# Nanobody design against the tRNA(fMet)-specific endonuclease VapC

The target was the tRNA(fMet)-specific endonuclease VapC from Sphingomonadaceae.

Target sequence: MADPVYLLDSNICIYVLEGGGSSLRDQIERCTPGEIVISSISYAEVMRGIPALEADKIEKAERFFDFFGVQEFSRAAALCYRDIPFKRGSFDRLIAAHALSLGLVVVTNNEDDFADVPGLKVENWTN

Starting nanobody, numbered sequentially along the chain: QVQLQESGGGLVQAGGSLRLSCAASGNISSLDTYGWYRQAPGKERELVAGIFDELISMYADSVKGRFTISRDNAKNTVYLQMNSLKPEDTAVYYCAVLLSRSGSGSGAVRYWGQGTQVTVSS

The predicted pose of the binder on its target:
């Protein structure tokens, strides 16, 4: 397994689970296994969005997360959050802190959500 | 219990092709995540290719562009098409079902096949 490079945000996870575009799938396939990981914050956000009665969708999402690997949100990630500009009600702030703490690139469909975070590398794989 | 049965291994000349098959049987209703691993003599077992459902495939750098993983959900069978084989591809190849359960968040192997030998002669 390669060392992690990329951390997927929640919208990218949802996009893949809904079938995704060929551009996103091609970018994922170019990566080496282990290079793409997912924050437990994104896991929480995606799982919260699946209705409880949709057991098949819940189980598919779990297998998706196991395929890439969920990174636990550590105390070190929480400390990085202190330095990120505040934005009420946004999980993007926690995902950015997690990426900074691990030195990873955030993969998103909207770079503007992260443009105000100093030192954060961001890529959009949906263009 | 799940059983994985590999087939299609053998001896092939460098530059040749082989297609490995892995048939899954038993309590397989929730198995969407498969991998092919290989172990050469004196080396650690390494991931060669992984597949999530029929949507996403990933490959080790050493085989990218030469190997293709695919899955037939109707037959509960996973394939590894191996083209442009090199002597370095000589190994025992294992089919694996990756962990699909909560709690760990890892892609740890839940079930292993028995393995099939692939030998590539120069």
């Amino acid at each position: 397994m390669a060392d992690p490079v990329y951390l997927l945000d929640s919208n990218i996870c949802i996009y893949v689970l809904e079938g995704g575009g060929s551009s996103l799938r091609d970018q994922i396939e170019r990566c080496t296994p282990g290079e793409i990981v997912i924050s437990s914050i994104s896991y929480a956000e995606v799982m919260r969005g699946i209705p409880a009665l949709e057991a098949d969708k819940i189980e598919k999402a779990e297998r998706f997360f196991d395929f890439f690997g969920v990174q636990e949100f550590s105390r070190a990630a929480a400390l990085c959050y202190r330095d990120i500009p505040f934005k009420r009600g946004s999980f993007d702030r926690l995902i950015a802190a997690h990426a900074l703490s691990l030195g990873l690139v955030v993969v998103t469909n909207n770079e503007d959500d992260f443009a105000d975070v100093p030192g954060l590398k961001v890529e959009n794989w949906t263009n | 219990q799940v059983q994985l049965q590999e087939s299609g291994g053998g001896l092939v000349q460098a530059g040749g092709s082989l297609r490995l098959s892995c048939a899954a049987s038993g309590n397989i209703s929730s198995l969407d995540t498969y991998g092919w691993y290989r172990q050469a003599p004196g080396k650690e077992r390494e991931l060669v290719a992984g597949i999530f459902d029929e949507l996403i495939s990933m490959y080790a750098d050493s085989v990218k562009g030469r190997f293709t993983i695919s899955r037939d959900n109707a037959k509960n069978t996973v394939y590894l098409q191996m083209n442009s084989l090199k002597p370095e591809d000589t190994a025992v190849y294992y089919c694996a079902v990756l962990l699909s359960r909560s709690g760990s968040g890892s892609g740890a192997v839940r079930y292993w096949g028995q393995g099939t030998q692939v030998t590539v002669s120069s």

All structures and binding outcomes here were computed, and none was measured.

## Round 1: S30A + Y59W

In the starting binder, S30 in CDR1 made a backbone hydrogen bond to target R63, while Y59 in CDR2 grazed target C31, T32 and P33. Changing them to alanine and tryptophan greatly reduced predicted binding. No reliable complex emerged, so contacts could not explain the loss, and the starting design remained the running best.

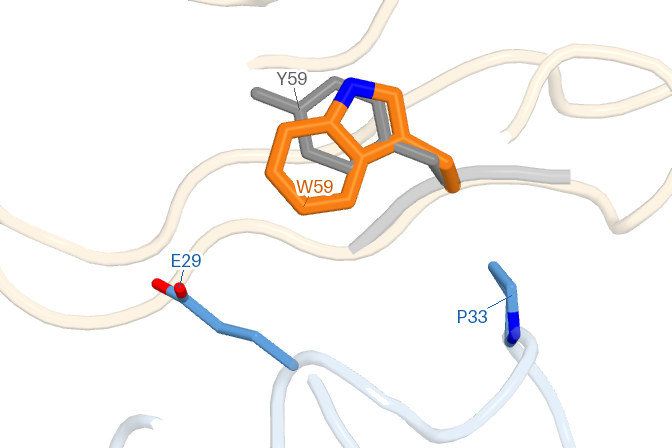
Y59W is shown near target E29 and P33, with the old side chain gray, the new one orange and target residues blue. Only one of the repeated predictions is pictured each time, with dashes for its possible hydrogen bonds; the text counts only contacts that most of the models share.

## Round 2: M58N + R101A + A108P

Binder M58 in CDR2 lay against target I28, C31, P33, F67 and F68. In CDR3, R101 made a backbone hydrogen bond to target D66, and A108 had no lasting contact. Predicted binding was sharply reduced, and the binder's placement became uncertain. Asparagine may have been too short for the site that methionine occupied.

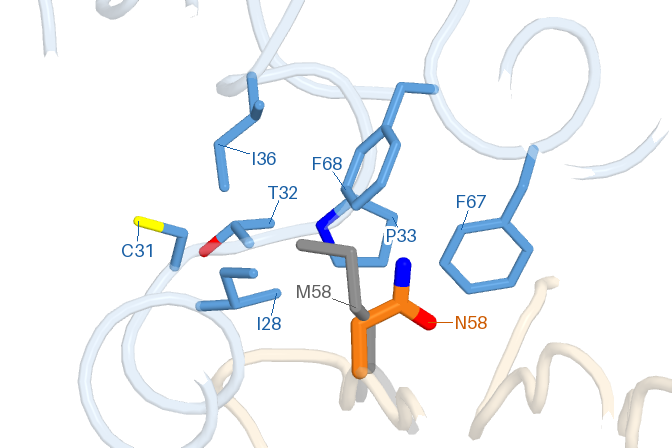
M58N is shown among target I28, C31, P33, F67 and F68.

## Round 3: M58S + R101N

Small polar residues replaced binder M58, from the patch around target I28 and F67, and binder R101, the partner of target D66. The pair was expected to reduce affinity greatly. There was no dependable model to inspect, but serine plausibly left much of methionine's space empty.

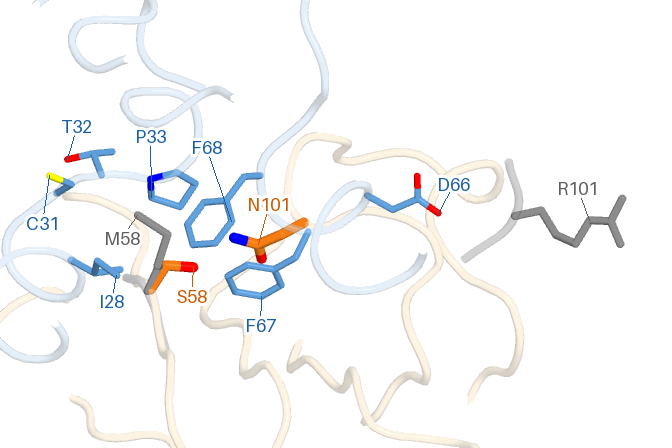
M58S + R101N is shown with target I28, P33, D66 and F67.

## Round 4: S57N + Y59W + L99R

These binder positions made only light contact: S57 with target E29, Y59 with target C31 through P33, and L99 with target D66. Predicted binding was greatly reduced, and the pose was unresolved. Both designs containing Y59W had fared badly, suggesting poor tolerance of the larger ring, although that change was never tested alone.

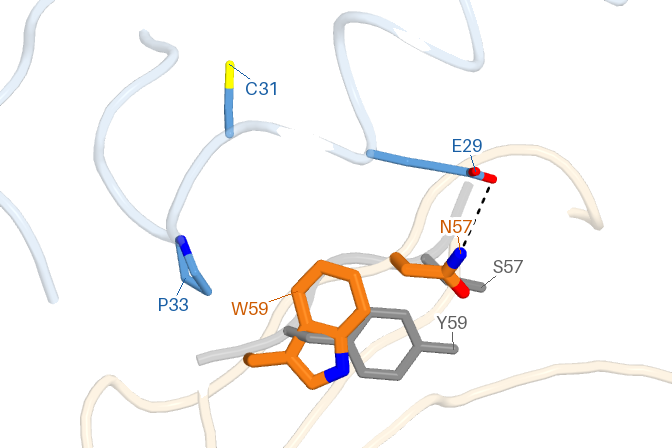
Y59W + S57N is shown beside target E29, C31 and P33.

## Round 5: I51V + M58F + Y59R

Within CDR2, I51 brushed target F67, M58 sat between target I28 and F68, and Y59 skirted the target loop around T32. Replacing them together reduced predicted binding severely. No trustworthy contacts were available, though a rigid phenyl ring may have fitted poorly where methionine could bend.

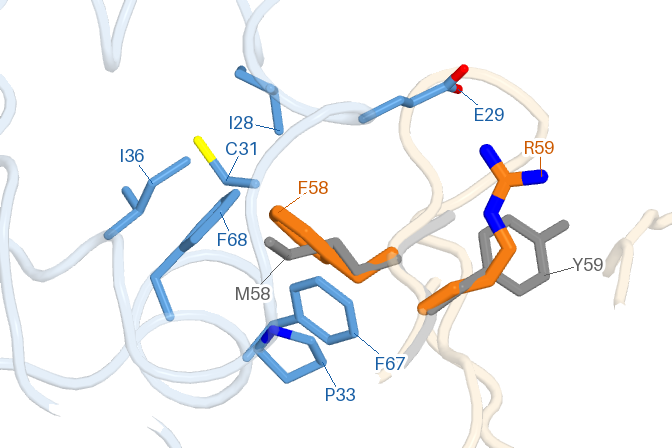
M58F + Y59R is shown with target I28, E29, P33 and F68.

## Round 6: M58Y + S100Y

Tyrosine replaced both binder M58, in the target's largely nonpolar patch, and binder S100, at the edge of target D66. A large reduction in predicted binding followed, with no well-defined complex. As with phenylalanine, aromatic bulk at position 58 was a plausible cause.

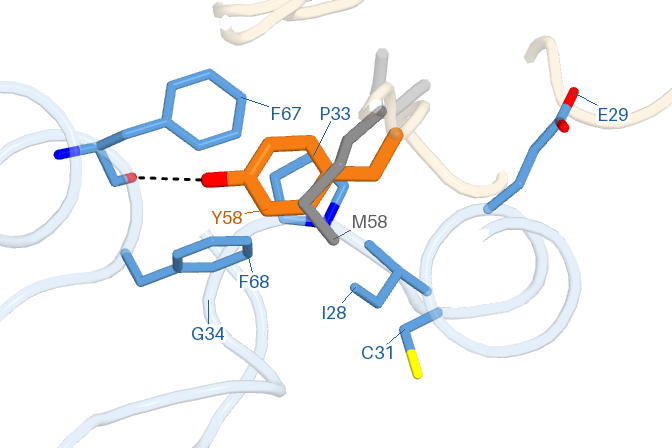
M58Y is shown among target I28, C31, P33, F67 and F68.

## Round 7: L99V + S100R + G105S

In CDR3, L99 and S100 lightly touched target D66, and G105 had no regular partner. Predicted binding was essentially unchanged, so the starting design stayed the running best.

The new R100 rested against target D66, forming a salt bridge and a backbone hydrogen bond. Binder V99 remained marginal and S105 stayed clear of the target. The added contacts brought no net benefit, perhaps because pairing exposed charges costs hydration and side-chain freedom, or because the other changes offset them.

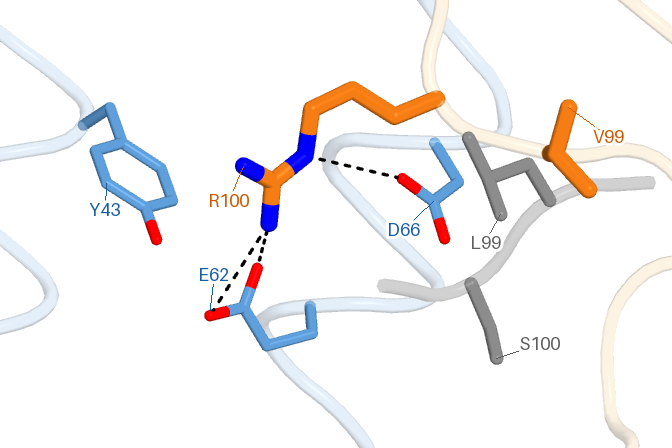
S100R + L99V is shown near target Y43, E62 and D66, with the old binder laid onto the new pose.

## Round 8: M58A + S106G

Binder M58 was trimmed back from target I28, P33 and their neighbors, while S106, which made no stable contact, became glycine. These changes were expected to reduce affinity markedly, and the binder could not be placed reliably. Since S106 lay outside the interface, the missing side chain at position 58 was the likelier cause.

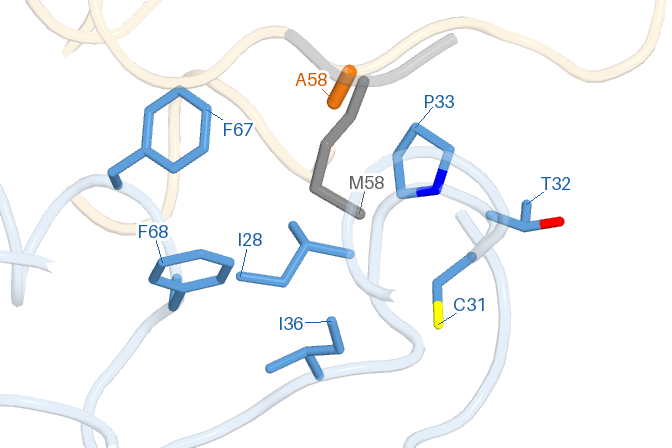
M58A is shown with target I28, P33, I36, F67 and F68.

## Round 9: S30E + M58T + Y59V

Binder S30 had bonded through the backbone with target R63, while M58 and, more loosely, Y59 met target C31 and P33. Predicted binding was strongly reduced. No credible pose remained to separate the effects, but short, branched threonine probably lacked the reach needed at position 58.

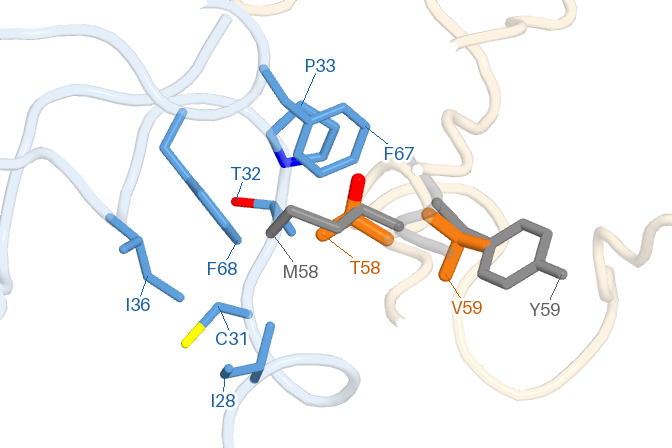
M58T + Y59V is shown beside target I28, C31, T32 and P33.

## Round 10: L55I + M58N + G107E

Binder L55 skimmed target V16 and R25, M58 occupied the patch beside target I28, and G107 had no persistent contact. The combination reduced predicted binding, though less severely than the earlier M58N design. Its geometry was uncertain, leaving the milder loss unexplained.

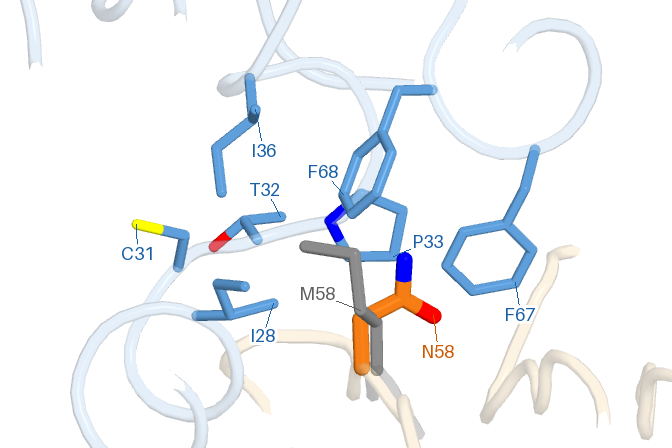
M58N is shown with target I28, C31, P33, I36 and F68.

## Round 11: F52Y + M58F

Binder F52 in CDR2 nestled against K60, R63, F64 and F67 on a target helix, and binder M58 also met F67. With both changed, predicted binding was greatly reduced and no clear pose formed. The added hydroxyl at position 52 may have been costly to bury, but M58F had already appeared in a large loss.

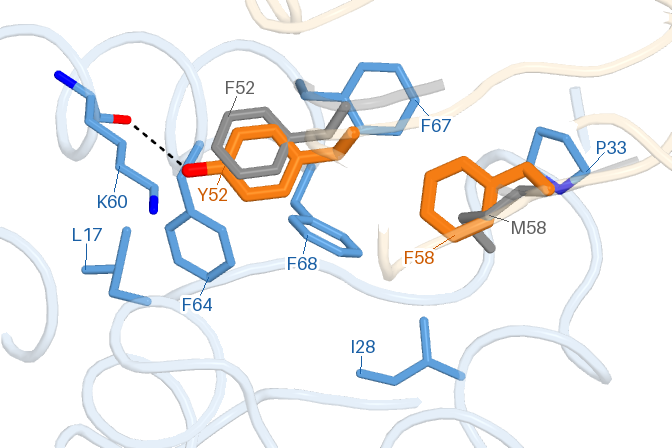
M58F + F52Y is shown among target I28, K60, F64, F67 and F68.

## Round 12: F52T + L55I + Y59F

This round removed the binder's F52 ring from target F64 and F67, alongside conservative changes at L55 and Y59, which lay loosely by target R25 and T32, respectively. It was expected to reduce affinity sharply. The model was inconclusive about contacts, but lost aromatic packing at position 52 seemed the simplest explanation.

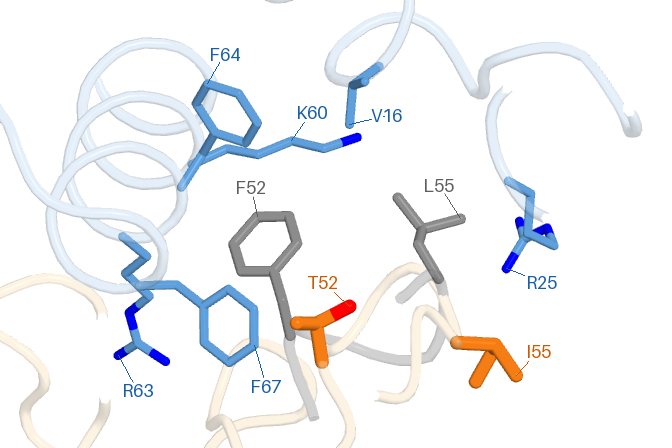
F52T + L55I is shown with target V16, R25, F64 and F67.

## Round 13: D53K + S100K

Lysine replaced binder D53, which formed a salt bridge from CDR2 to target K60, and binder S100, which grazed target D66. Predicted binding was heavily reduced, without a reliable structure. Reversing the charge at position 53 may have turned attraction to K60 into repulsion.

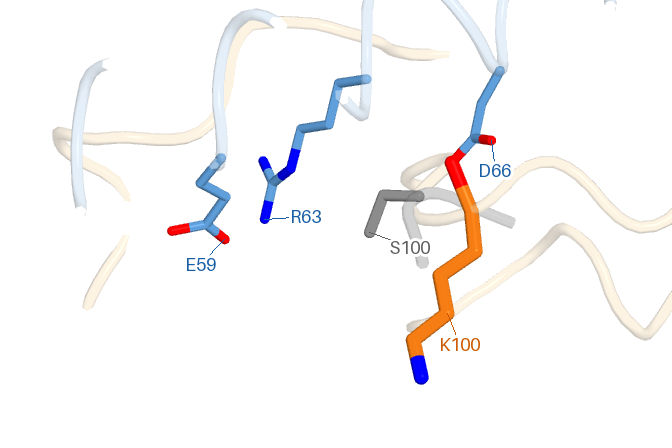
S100K is shown near target E59, R63 and D66.

## Round 14: S57G + S100R

Binder S57 and S100 made glancing contacts with target E29 and D66, respectively. These changes reduced predicted binding and left the pose in doubt, so the starting design was still the running best. Because S100R had been tolerated in round 7, suspicion fell on glycine, which may have made CDR2 too flexible.

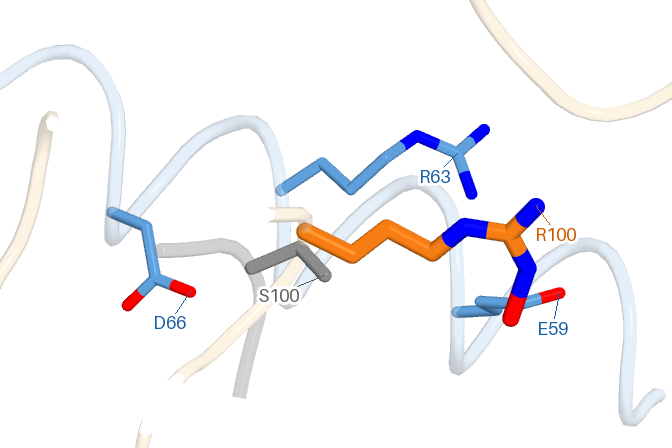
S100R is shown beside target E59, R63 and D66.

## Round 15: I56T + S57A

Binder I56 in CDR2 pressed against target V16, I28 and F67, and S57 just reached target E29. Predicted binding was greatly improved, and both changes entered the running best.

The smaller T56 kept close contact only with target I28, while A57 brushed target I28 and E29. In CDR1, binder L31 gained packing against target E59 and K60 and took over from S30 in backbone hydrogen bonding to target R63. Local contacts alone did not explain the gain. Less bulk in CDR2 may have let the binder settle more favorably against the helix, but neither change could be credited separately.

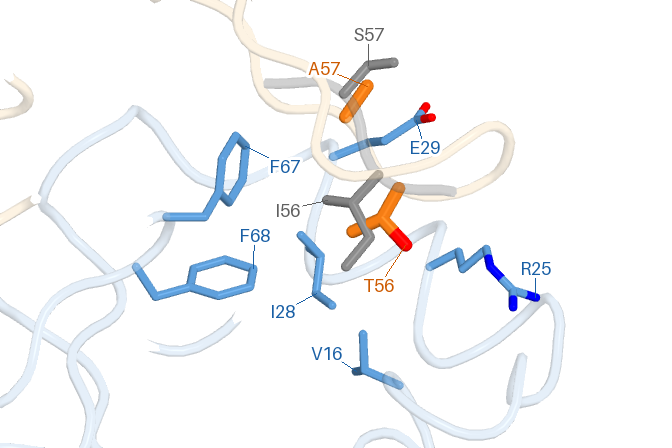
I56T + S57A is shown with target V16, I28, E29 and F67.

## Round 16: T33P + M58Q

In the running best, binder T33 in CDR1 only skimmed target R63 and F67, while M58 contacted target I28, C31, P33, I36, F67 and F68. The pair was expected to enhance affinity and was carried forward.

Binder P33 now sat against target R63 and F67. Binder Q58 retained packing with target I28 and P33 and formed hydrogen bonds to the backbone of target I28 and C31. Glutamine has roughly methionine's length and flexibility, which may explain why it fitted where shorter or aromatic residues had not. It arrived with the proline and an altered CDR2, however, so its own contribution was uncertain.

Elsewhere, target R63 lost its backbone hydrogen bond with binder L31 and its salt bridge with binder D32, which now lay near the like-charged target E59. Binder K64 also stopped packing against target R30.

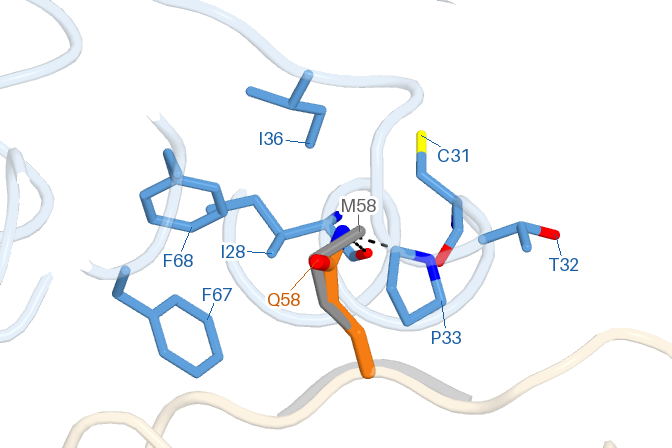
M58Q is shown among target I28, C31, P33, F67 and F68.

## Round 17: I51Y + Q58N + S100I

Binder Q58 bonded to the backbone of target I28 and C31, while I51 lightly met target F67 and S100 grazed target R63 and D66. Predicted binding was greatly reduced, and the changes were discarded. No convincing pose emerged. Asparagine keeps the amide but is one methylene shorter, so it may have missed the target backbone. Added bulk at positions 51 and 100 could also have contributed.

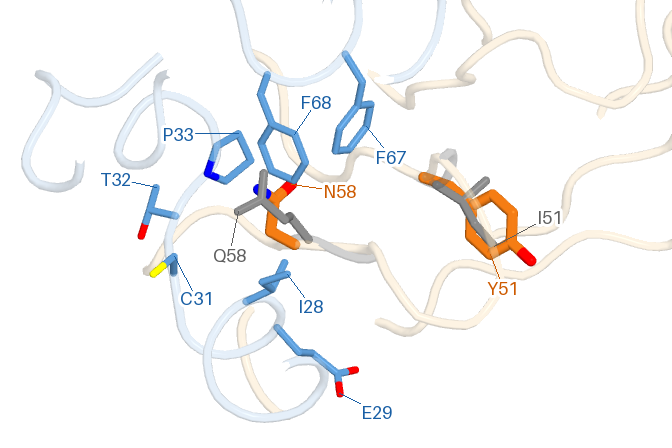
Q58N + I51Y is shown with target I28, C31, P33 and F67.

## Round 18: S100R + A108P + V109T

In CDR3, S100 lay at the fringe of target R63 and D66, and neither A108 nor V109 consistently touched the target. Predicted binding was improved, making this the running best.

Binder R100 formed a salt bridge with target D66, P108 leaned against the same residue, and T109 remained out of steady contact. Binder L98 shifted from target F67 to D66, while binder D32 recovered its salt bridge with target R63 and no longer sat close to target E59. Proline may have steadied CDR3 so that the arginine became useful. This remained an inference, since neither S100R nor A108P had brought a gain in earlier combinations.

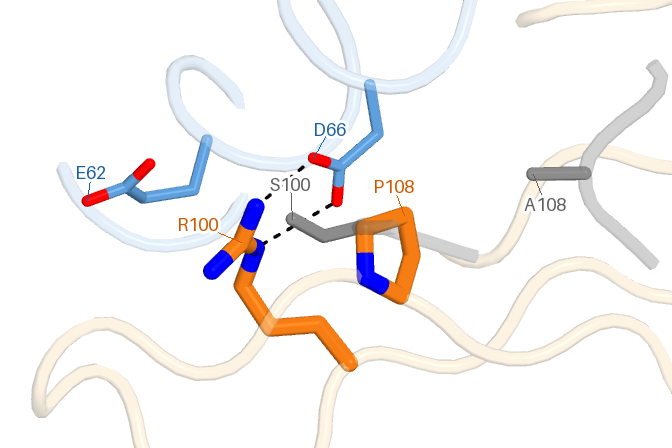
S100R + A108P is shown near target E62 and D66, with the old binder laid onto the new pose.

## The overall best: T33P + I56T + S57A + M58Q + S100R + A108P + V109T

The best design combined the changes from rounds 15, 16 and 18. Its predicted binding was greatly improved over the start, and its interface was modelled with confidence.

Final sequence: QVQLQESGGGLVQAGGSLRLSCAASGNISSLDPYGWYRQAPGKERELVAGIFDELTAQYADSVKGRFTISRDNAKNTVYLQMNSLKPEDTAVYYCAVLLRRSGSGSGPTRYWGQGTQVTVSS

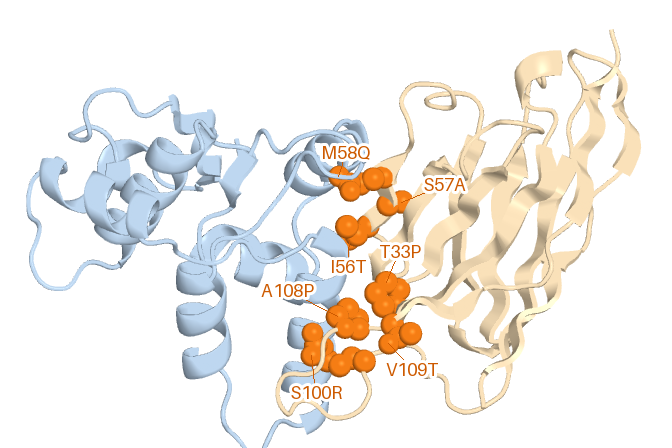
The final complex is shown with the target pale blue, the binder pale orange and side chains that differ from the start as orange spheres.

## What the predictions favored

Along the target helix from E59 to F67, the predictions favored nonpolar packing flanked by complementary charges. Binder F52 covered target K60, R63, F64 and F67, supported by binder L31 and P33. Acidic binder D32 paired with target R63, and basic R100 paired with target D66, with binder L98 and P108 alongside.

Around target I28 through P33, they favored a long, flexible side chain at binder position 58, with glutamine reaching the target backbone in the best design. The smaller T56 and A57 were favored as a pair, and binder L55 and Y59 finished against target R25 and E29, respectively. The framework took part too: nonpolar L47 met target P33, while polar D61 and K64 hydrogen-bonded to target T32, and K64 also to the backbone of target R30.

The predictions disfavored designs with short or aromatic residues at binder position 58, replacements of F52 or Y59, lysine at 53, or glycine or asparagine at 57. Every round combined changes, so these cautions were inferred, and the best supported was to preserve reach and flexibility at position 58.